# Fitting a nanobody to a helical surface of a TfoX/Sxy protein

A largely helical surface that mixes nonpolar side chains, exposed backbone and charged groups poses a problem of balance: a binder must cover the hydrocarbon without stranding polar atoms away from water. The target here, a TfoX/Sxy family protein from Pseudomonadota, presents such a surface to a nanobody.

Target sequence: MAVSEDYVDYVRELLAWVTGLGSKRMFGGVGMSSEGVSFAVLIDDTLYLKADDRNRPMFEAGGAEIFSYQRQGKTQTMSYWSVPGDVLEDPDLLRQWAETALDAAFRAKR

Starting nanobody: EVQLVESGGGLVQAGGSLRLSCVASGIDISTNTMAWYRQPPGNERDWVATIYKDRTRYADSVKGRFTVSRDNAKNTLYLQMNSLEPEDTATYYCWDMRNQIWGQGTLVTVSS

Predicted structure:
Amino acid sequence: MAVSEDYVDYVRELLAWVTGLGSKRMFGGVGMSSEGVSFAVLIDDTLYLKADDRNRPMFEAGGAEIFSYQRQGKTQTMSYWSVPGDVLEDPDLLRQWAETALDAAFRAKR
Amino acid sequence: EVQLVESGGGLVQAGGSLRLSCVASGIDISTNTMAWYRQPPGNERDWVATIYKDRTRYADSVKGRFTVSRDNAKNTLYLQMNSLEPEDTATYYCWDMRNQIWGQGTLVTVSS
Repeated sequence: MAVSEDYVDYVRELLAWVTGLGSKRMFGGVGMSSEGVSFAVLIDDTLYLKADDRNRPMFEAGGAEIFSYQRQGKTQTMSYWSVPGDVLEDPDLLRQWAETALDAAFRAKR
Repeated sequence: EVQLVESGGGLVQAGGSLRLSCVASGIDISTNTMAWYRQPPGNERDWVATIYKDRTRYADSVKGRFTVSRDNAKNTLYLQMNSLEPEDTATYYCWDMRNQIWGQGTLVTVSS
């Protein structure tokens, strides 16, 4: 599934505050990073944020869904959760969500 | 230091009501996302309700029976639980998004 250039541009603007924000085409979408550390992916015009055990309650409380895909007839998941539209539309809330995802991404690098 | 302290749990008959409180210190709950979770015996924690500013969200299993609210002057989060069912038996936790911390929990037991 593809992600539109317009959507990528839109999300980049929303996350412009992220230190060292980068994006890179990847299989099926666009990966986003802070100073080279991956914290988000854009797939099917949906923003997904990196999660771990510490920030997972935020996604659950916000009505987000874990990213899933089919592989050889089986449903697979990744530890990335969707950003609901009401969060995406609230800059303060989106920033808070993105900050917990950055924290999770940097914890994973250690 | 940020602390969350739940209270108000206890034993209640099915169909009854309880109000839980979560007193926060070291954090201003008025600008933060706060949530209630519950952990039924032998199970994982489940999300119950969320409040952010004037917005609230509820798990389908409690919608229409539970109401989350807050008193900003007392820095206190509430969960009003009505029409309680035995399936609502759990330890209830409040959770703070900004610091990613949990309270110690308060036990609610609903008897049939």

All structures, and all judgments of whether binding rises, falls or holds, are computed rather than measured. Residues are numbered sequentially along each chain, not by an antibody convention. Each mutant is made from the baseline, the best design so far, and compared with it.

## Mutant 1

Following the substitution of arginine 57 to serine, the binder is predicted to bind far less tightly. In CDR2, Arg57 hydrogen-bonds to the backbone of target Ala61 and rests against target Gly62. Serine is probably too short to do the same, and the mutant cannot be placed reliably on the target.

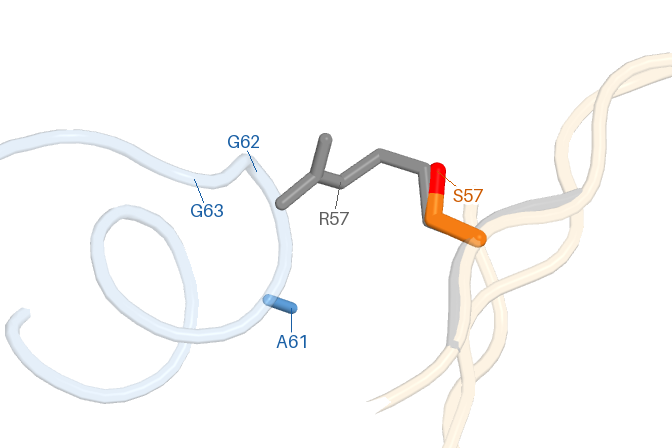
Arginine 57 (gray) to serine (orange), overlaid on the earlier pose, with target Ala61, Gly62 and Gly63 in blue. Each close-up shows one of several predicted models, with close polar atoms joined by dashes; the discussion ignores those that don't recur across predictions.

## Mutant 2

Methionine 97 to serine, placed in the baseline, shifts predicted binding very favorably. In CDR3, Met97 lies against target Met58 and Gln96, whereas serine keeps only the Met58 contact. A gain from less contact suggests that methionine crowds this spot. Ser97 is carried forward.

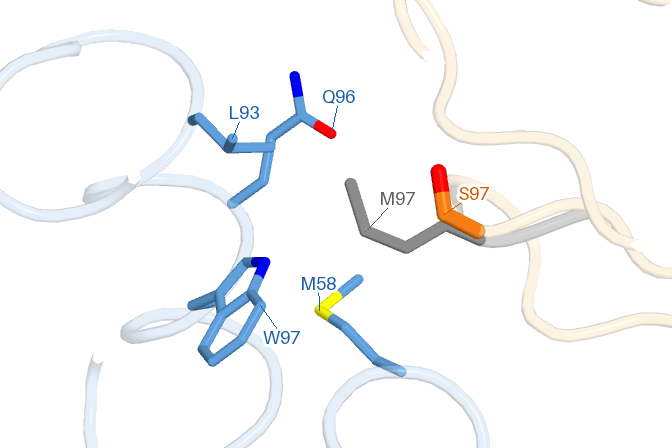
Methionine 97 to serine, with target Met58, Leu93, Gln96 and Trp97.

## Mutant 3

For arginine 55 to lysine, the computed binding verdict is steady. Arg55 of CDR2 forms a salt bridge with target Asp90, while lysine finds no lasting partner. The bridge seems to contribute little, as is common for ion pairs exposed to water. Arginine stays.

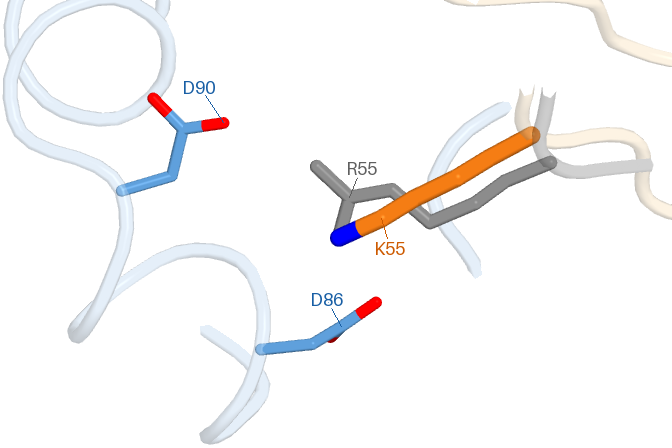
Arginine 55 to lysine, with target Asp86 and Asp90.

## Mutant 4

In silico, threonine 31 to asparagine should not appreciably alter affinity. Either CDR1 side chain only grazes target Gln96, so little is at stake, and threonine remains.

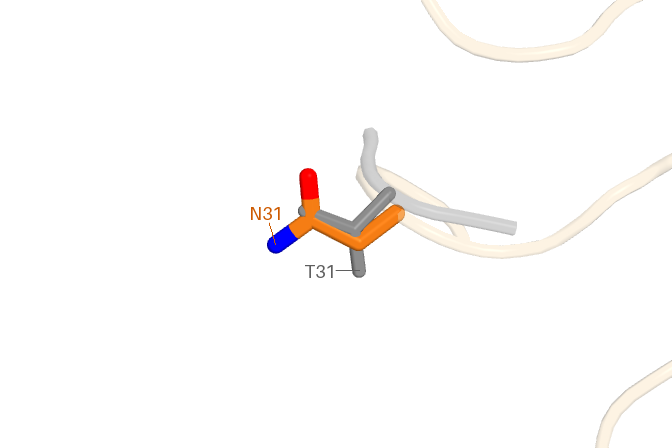
Threonine 31 to asparagine, with no target residue near enough to draw.

## Mutant 5

Modelled with the target, the arginine 57 to tryptophan mutant seems a much weaker binder. No dependable binding geometry replaces arginine's hold on target Ala61 and Gly62. Bulk alone appears insufficient, perhaps because a rigid indole cannot position a hydrogen-bond donor as flexible arginine does.

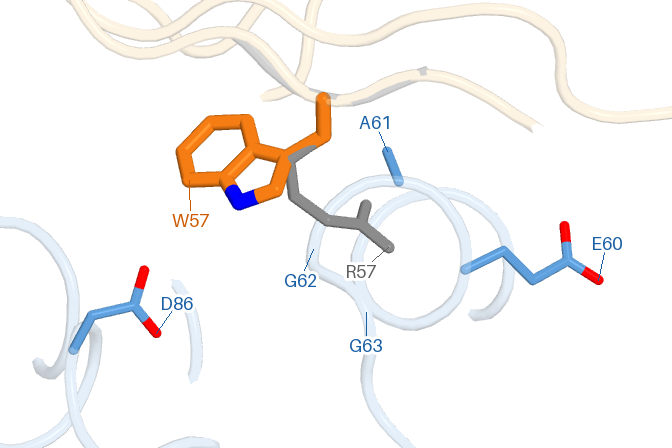
Arginine 57 to tryptophan, overlaid on the earlier pose, with target Glu60 through Gly63 and Asp86.

## Mutant 6

Versus the baseline, the glutamine 100 to leucine mutant is predicted to bind better. Gln100 of CDR3 meets target Asn55 and Thr100, while leucine meets target Arg54 and Asn55. Leucine may suit the hydrocarbon portions of these polar residues, and it has no amide to desolvate. Leu100 joins the baseline.

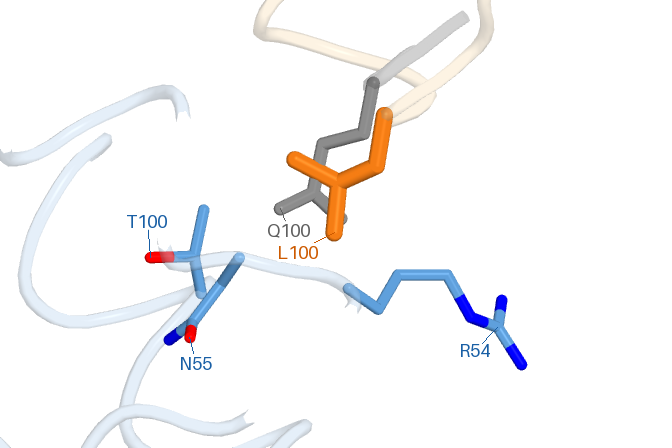
Glutamine 100 to leucine, with target Arg54, Asn55 and Thr100.

## Mutant 7

After arginine 57 to aspartate, the binder is expected to hold the target far less tightly. Its placement becomes uncertain. A short carboxylate cannot donate the hydrogen bond that arginine presumably gives to the carbonyl of target Ala61, and nearby target Glu60 may repel it.

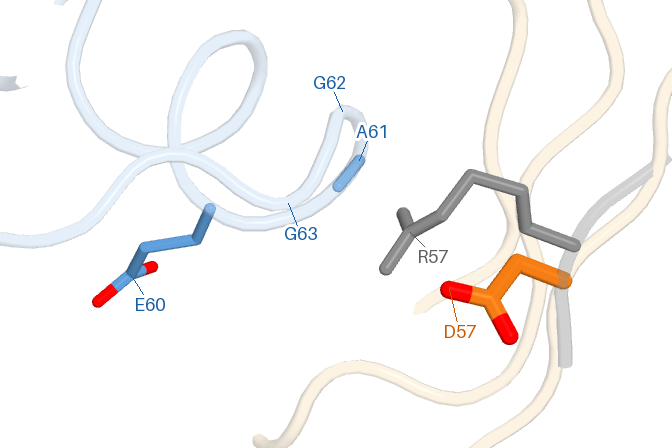
Arginine 57 to aspartate, with target Glu60 through Gly63.

## Mutant 8

Introduced into the baseline, tyrosine 52 to aspartate shifts predicted binding unfavorably. Tyr52 of CDR2 hydrogen-bonds to target Asp90 and covers target Leu93, which aspartate scarcely reaches. Elsewhere, binder Ser97 gains hydrogen bonds to target Gln96, and binder Arg57 loses contact with target Gly62. The likely costs are the missing ring and a negative charge beside an acidic patch.

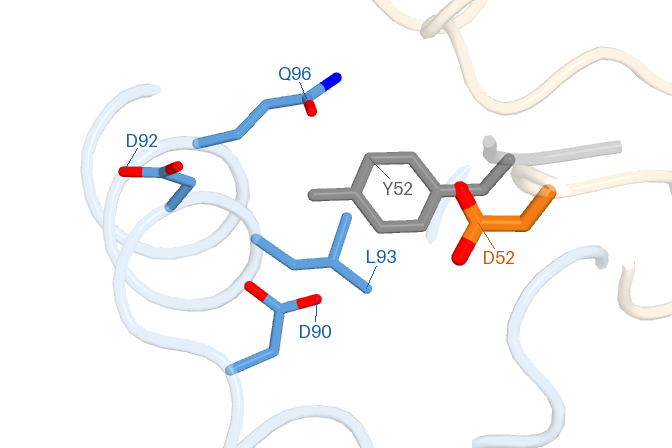
Tyrosine 52 to aspartate, with target Asp90, Asp92, Leu93 and Gln96.

## Mutant 9

On the present baseline, the computed verdict for arginine 55 to lysine is again steady. Arginine now pairs with target Asp86, and lysine makes no persistent contact. The change of partner suggests a mobile, dispensable salt bridge. The baseline stands.

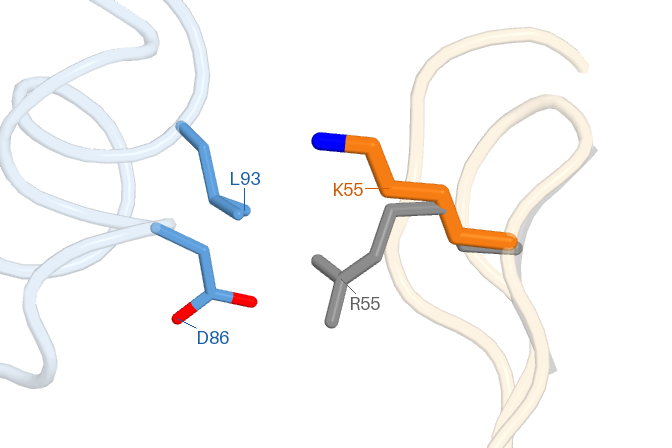
Arginine 55 to lysine, with target Asp86 and Leu93.

## Mutant 10

In silico, serine 97 to threonine should lower affinity sharply. Serine brushes target Met58, Gln96 and Thr100, whereas threonine presses on Met58. Since methionine also fares poorly here, space seems so limited that even one added methyl group is costly.

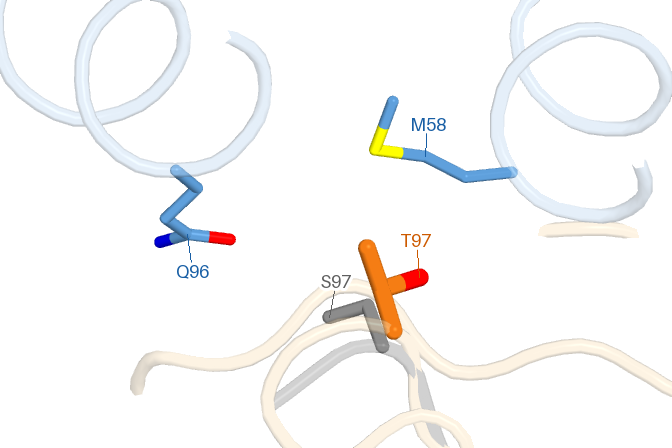
Serine 97 to threonine, with target Met58 and Gln96.

## Mutant 11

As modelled, the threonine 33 to asparagine mutant appears to bind far more weakly. Thr33 of CDR1 only skims target Leu93 and Gln96, yet the mutant has no well-defined position on the target. Such light contacts do not explain the loss, though an amide may be costly beside nonpolar residues.

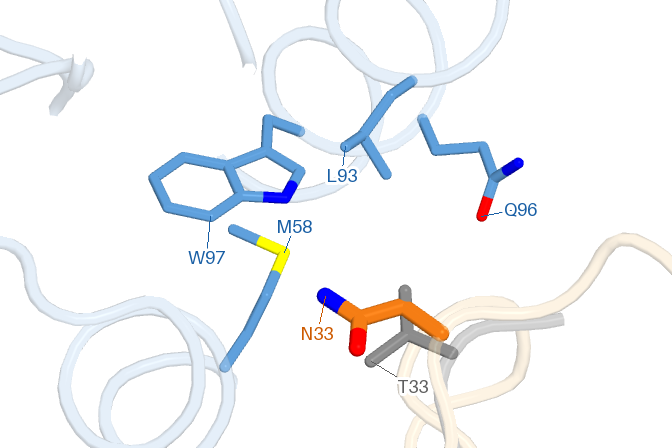
Threonine 33 to asparagine, with target Met58, Leu93, Gln96 and Trp97.

## Mutant 12

Compared with the baseline, the threonine 33 to lysine mutant is predicted to bind much worse. Threonine's faint contacts with target Leu93 and Gln96 again give way to an uncertain complex. Lysine plausibly brings a charge into hydrophobic surroundings that cannot compensate for its lost water.

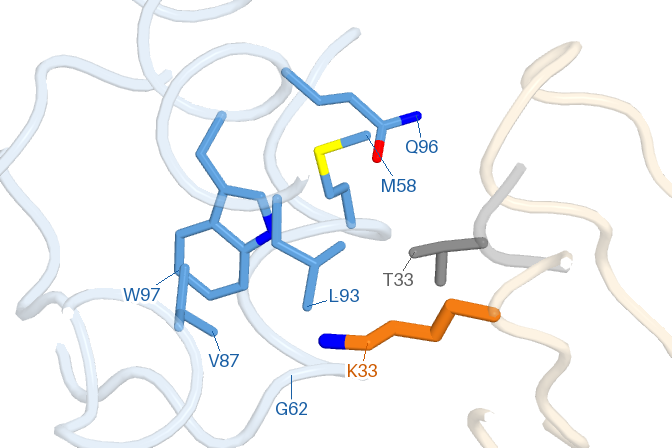
Threonine 33 to lysine, with target Met58, Val87, Leu93 and Trp97.

## Mutant 13

Following tyrosine 52 to histidine, the binder is expected to bind about as tightly as the baseline. Histidine loses the hydrogen bond to target Asp90 but still covers target Leu93. Binder Ser97 and Arg57 change contacts just as in the aspartate 52 mutant, so a ring against Leu93, or the absence of negative charge, probably accounts for the difference. Tyr52 is retained.

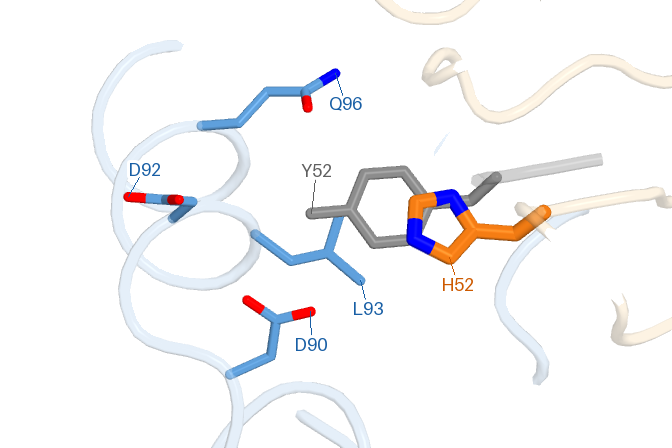
Tyrosine 52 to histidine, with target Asp90, Asp92, Leu93 and Gln96.

## Mutant 14

Alanine 35 to glycine, placed in the baseline, shifts computed binding very unfavorably. Ala35 of CDR1 makes only glancing contact with target Ala61, and the mutant yields no trustworthy complex. That contact hardly explains the loss; removing the methyl may leave a cavity or loosen the binder's backbone.

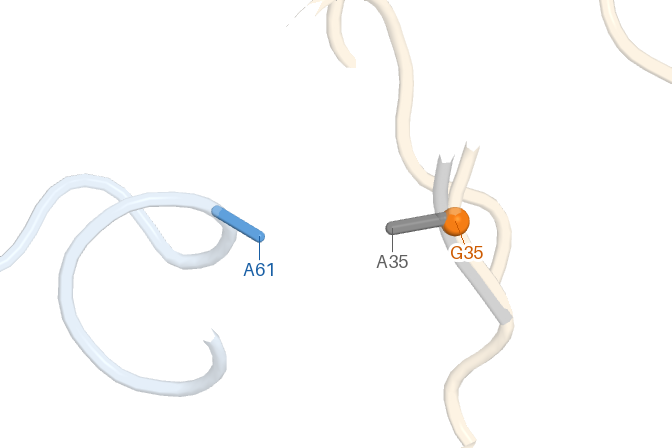
Alanine 35 to glycine, with target Ala61.

## Mutant 15

For threonine 33 to methionine, the predicted verdict is improved binding. Where threonine skims target Leu93 and Gln96, methionine settles among target Met58, Ala61, Gly62 and Trp97. Long and flexible like lysine, but uncharged, it appears to fill a nonpolar recess. Met33 is carried forward.

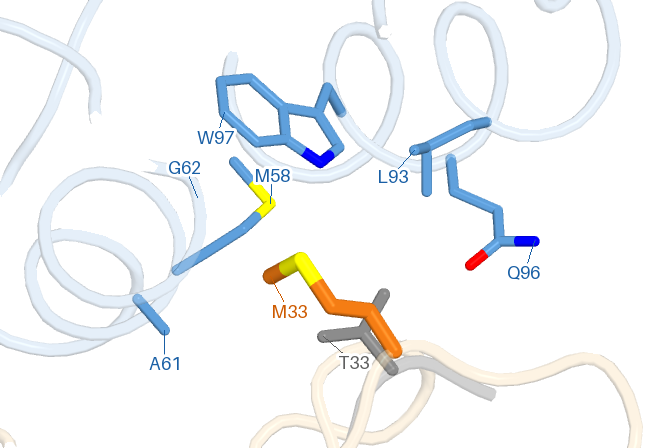
Threonine 33 to methionine, with target Met58, Ala61, Gly62 and Trp97.

## Mutant 16

By computation, serine 30 to glycine should leave affinity about where it is. Neither residue engages the target consistently from this CDR1 position, and serine is kept.

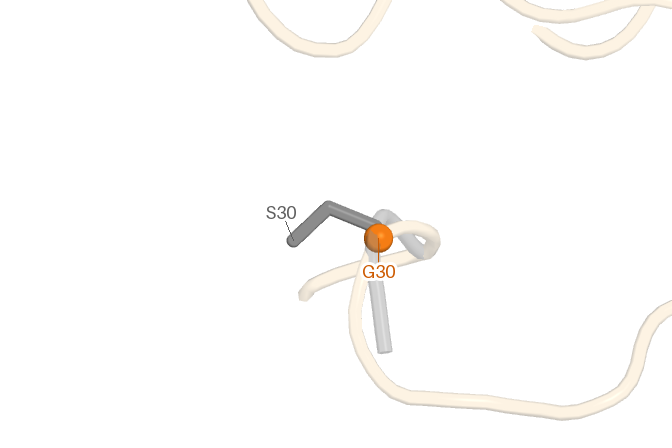
Serine 30 to glycine, with no target residue near enough to draw.

## Mutant 17

Modelled in the Met33 baseline, arginine 55 to lysine seems to make no difference to binding. The salt bridge to target Asp86 dwindles to a slight touch, again without evident cost. Arg55 remains.

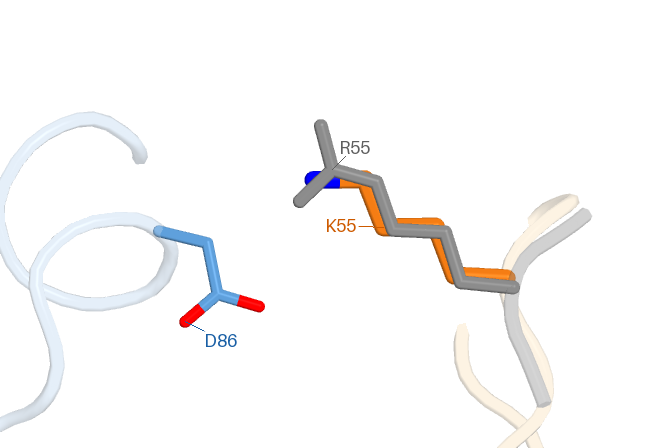
Arginine 55 to lysine, with target Asp86.

## Mutant 18

Against the baseline, the methionine 33 to isoleucine mutant is predicted to bind far worse. Isoleucine rests on target Leu93, giving up target Met58, Ala61, Gly62 and Trp97, and binder Tyr52 no longer lies against target Asp90. Hydrophobicity alone seems insufficient, since the shorter, β-branched chain apparently cannot enter the recess.

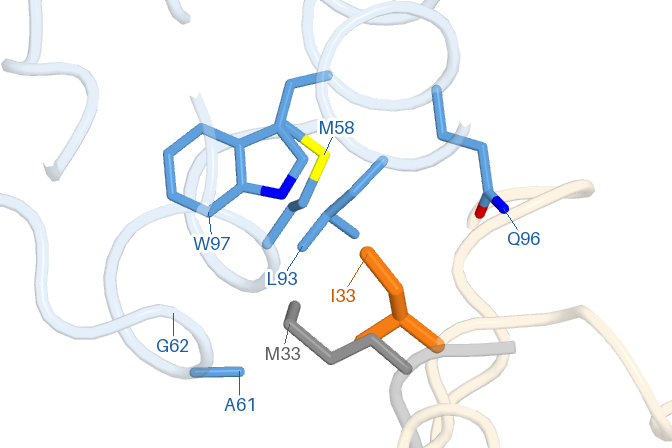
Methionine 33 to isoleucine, with target Met58, Ala61, Gly62, Leu93 and Trp97.

## Mutant 19

After threonine 31 to valine, the binder is predicted to bind about as tightly as before. Exchanging a hydroxyl for a methyl preserves the marginal contact with target Gln96, and the substitution is not adopted.

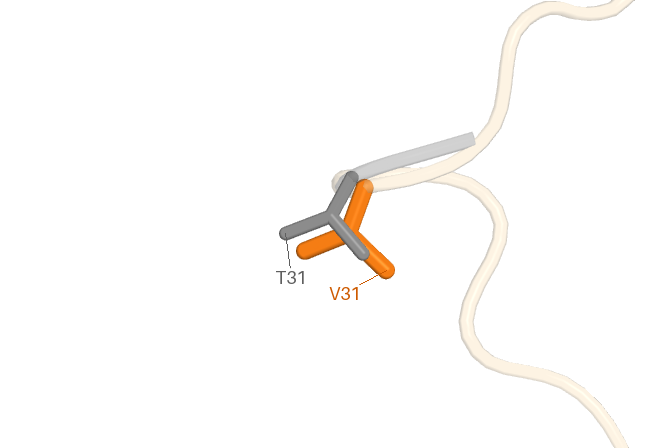
Threonine 31 to valine, with no target residue near enough to draw.

## What this target wants from a binder

The best design is mutant 15, which combines methionine 97 to serine, glutamine 100 to leucine and threonine 33 to methionine. It is predicted to bind far better than the starting nanobody, and its interface is modelled with confidence.

Final sequence: EVQLVESGGGLVQAGGSLRLSCVASGIDISTNMMAWYRQPPGNERDWVATIYKDRTRYADSVKGRFTVSRDNAKNTLYLQMNSLEPEDTATYYCWDSRNLIWGQGTLVTVSS

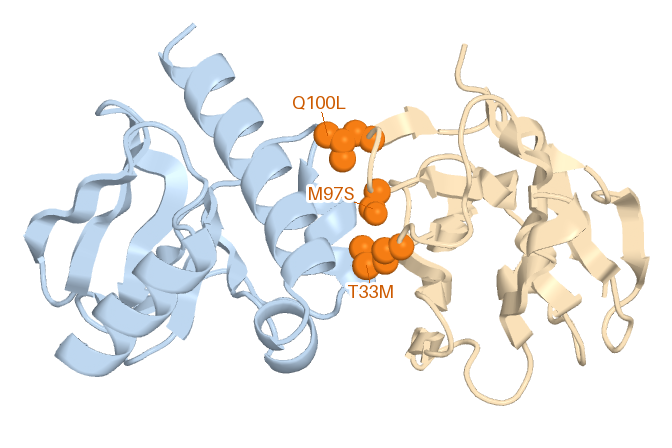
The final complex, with the target pale blue, the binder pale orange and the substituted side chains as orange spheres.

The modelled interface centers on the target's stretch from Pro57 to Gly62. Binder Tyr37, Trp47, Thr50, Trp95 and Trp102 cover it, with Tyr37 and Thr50 hydrogen-bonding to its backbone, although none of these is tested by substitution. Also untested are binder Lys53, paired with target Asp90, and binder Arg98, against target Gln96.

Around this core, the predictions favor a long, unbranched, nonpolar methionine at binder position 33, reaching target Met58 and Trp97, and arginine at 57, bonding to the target's backbone. They favor small residues at binder positions 35 and 97, specifically alanine and serine, along with leucine at 100 and a ring at 52 over target Leu93. Binder positions 30, 31 and 55 tolerate the modest substitutions tried.

The predictions disfavor asparagine, lysine or isoleucine at 33, glycine at 35, aspartate at 52, serine, tryptophan or aspartate at 57, and added bulk at 97.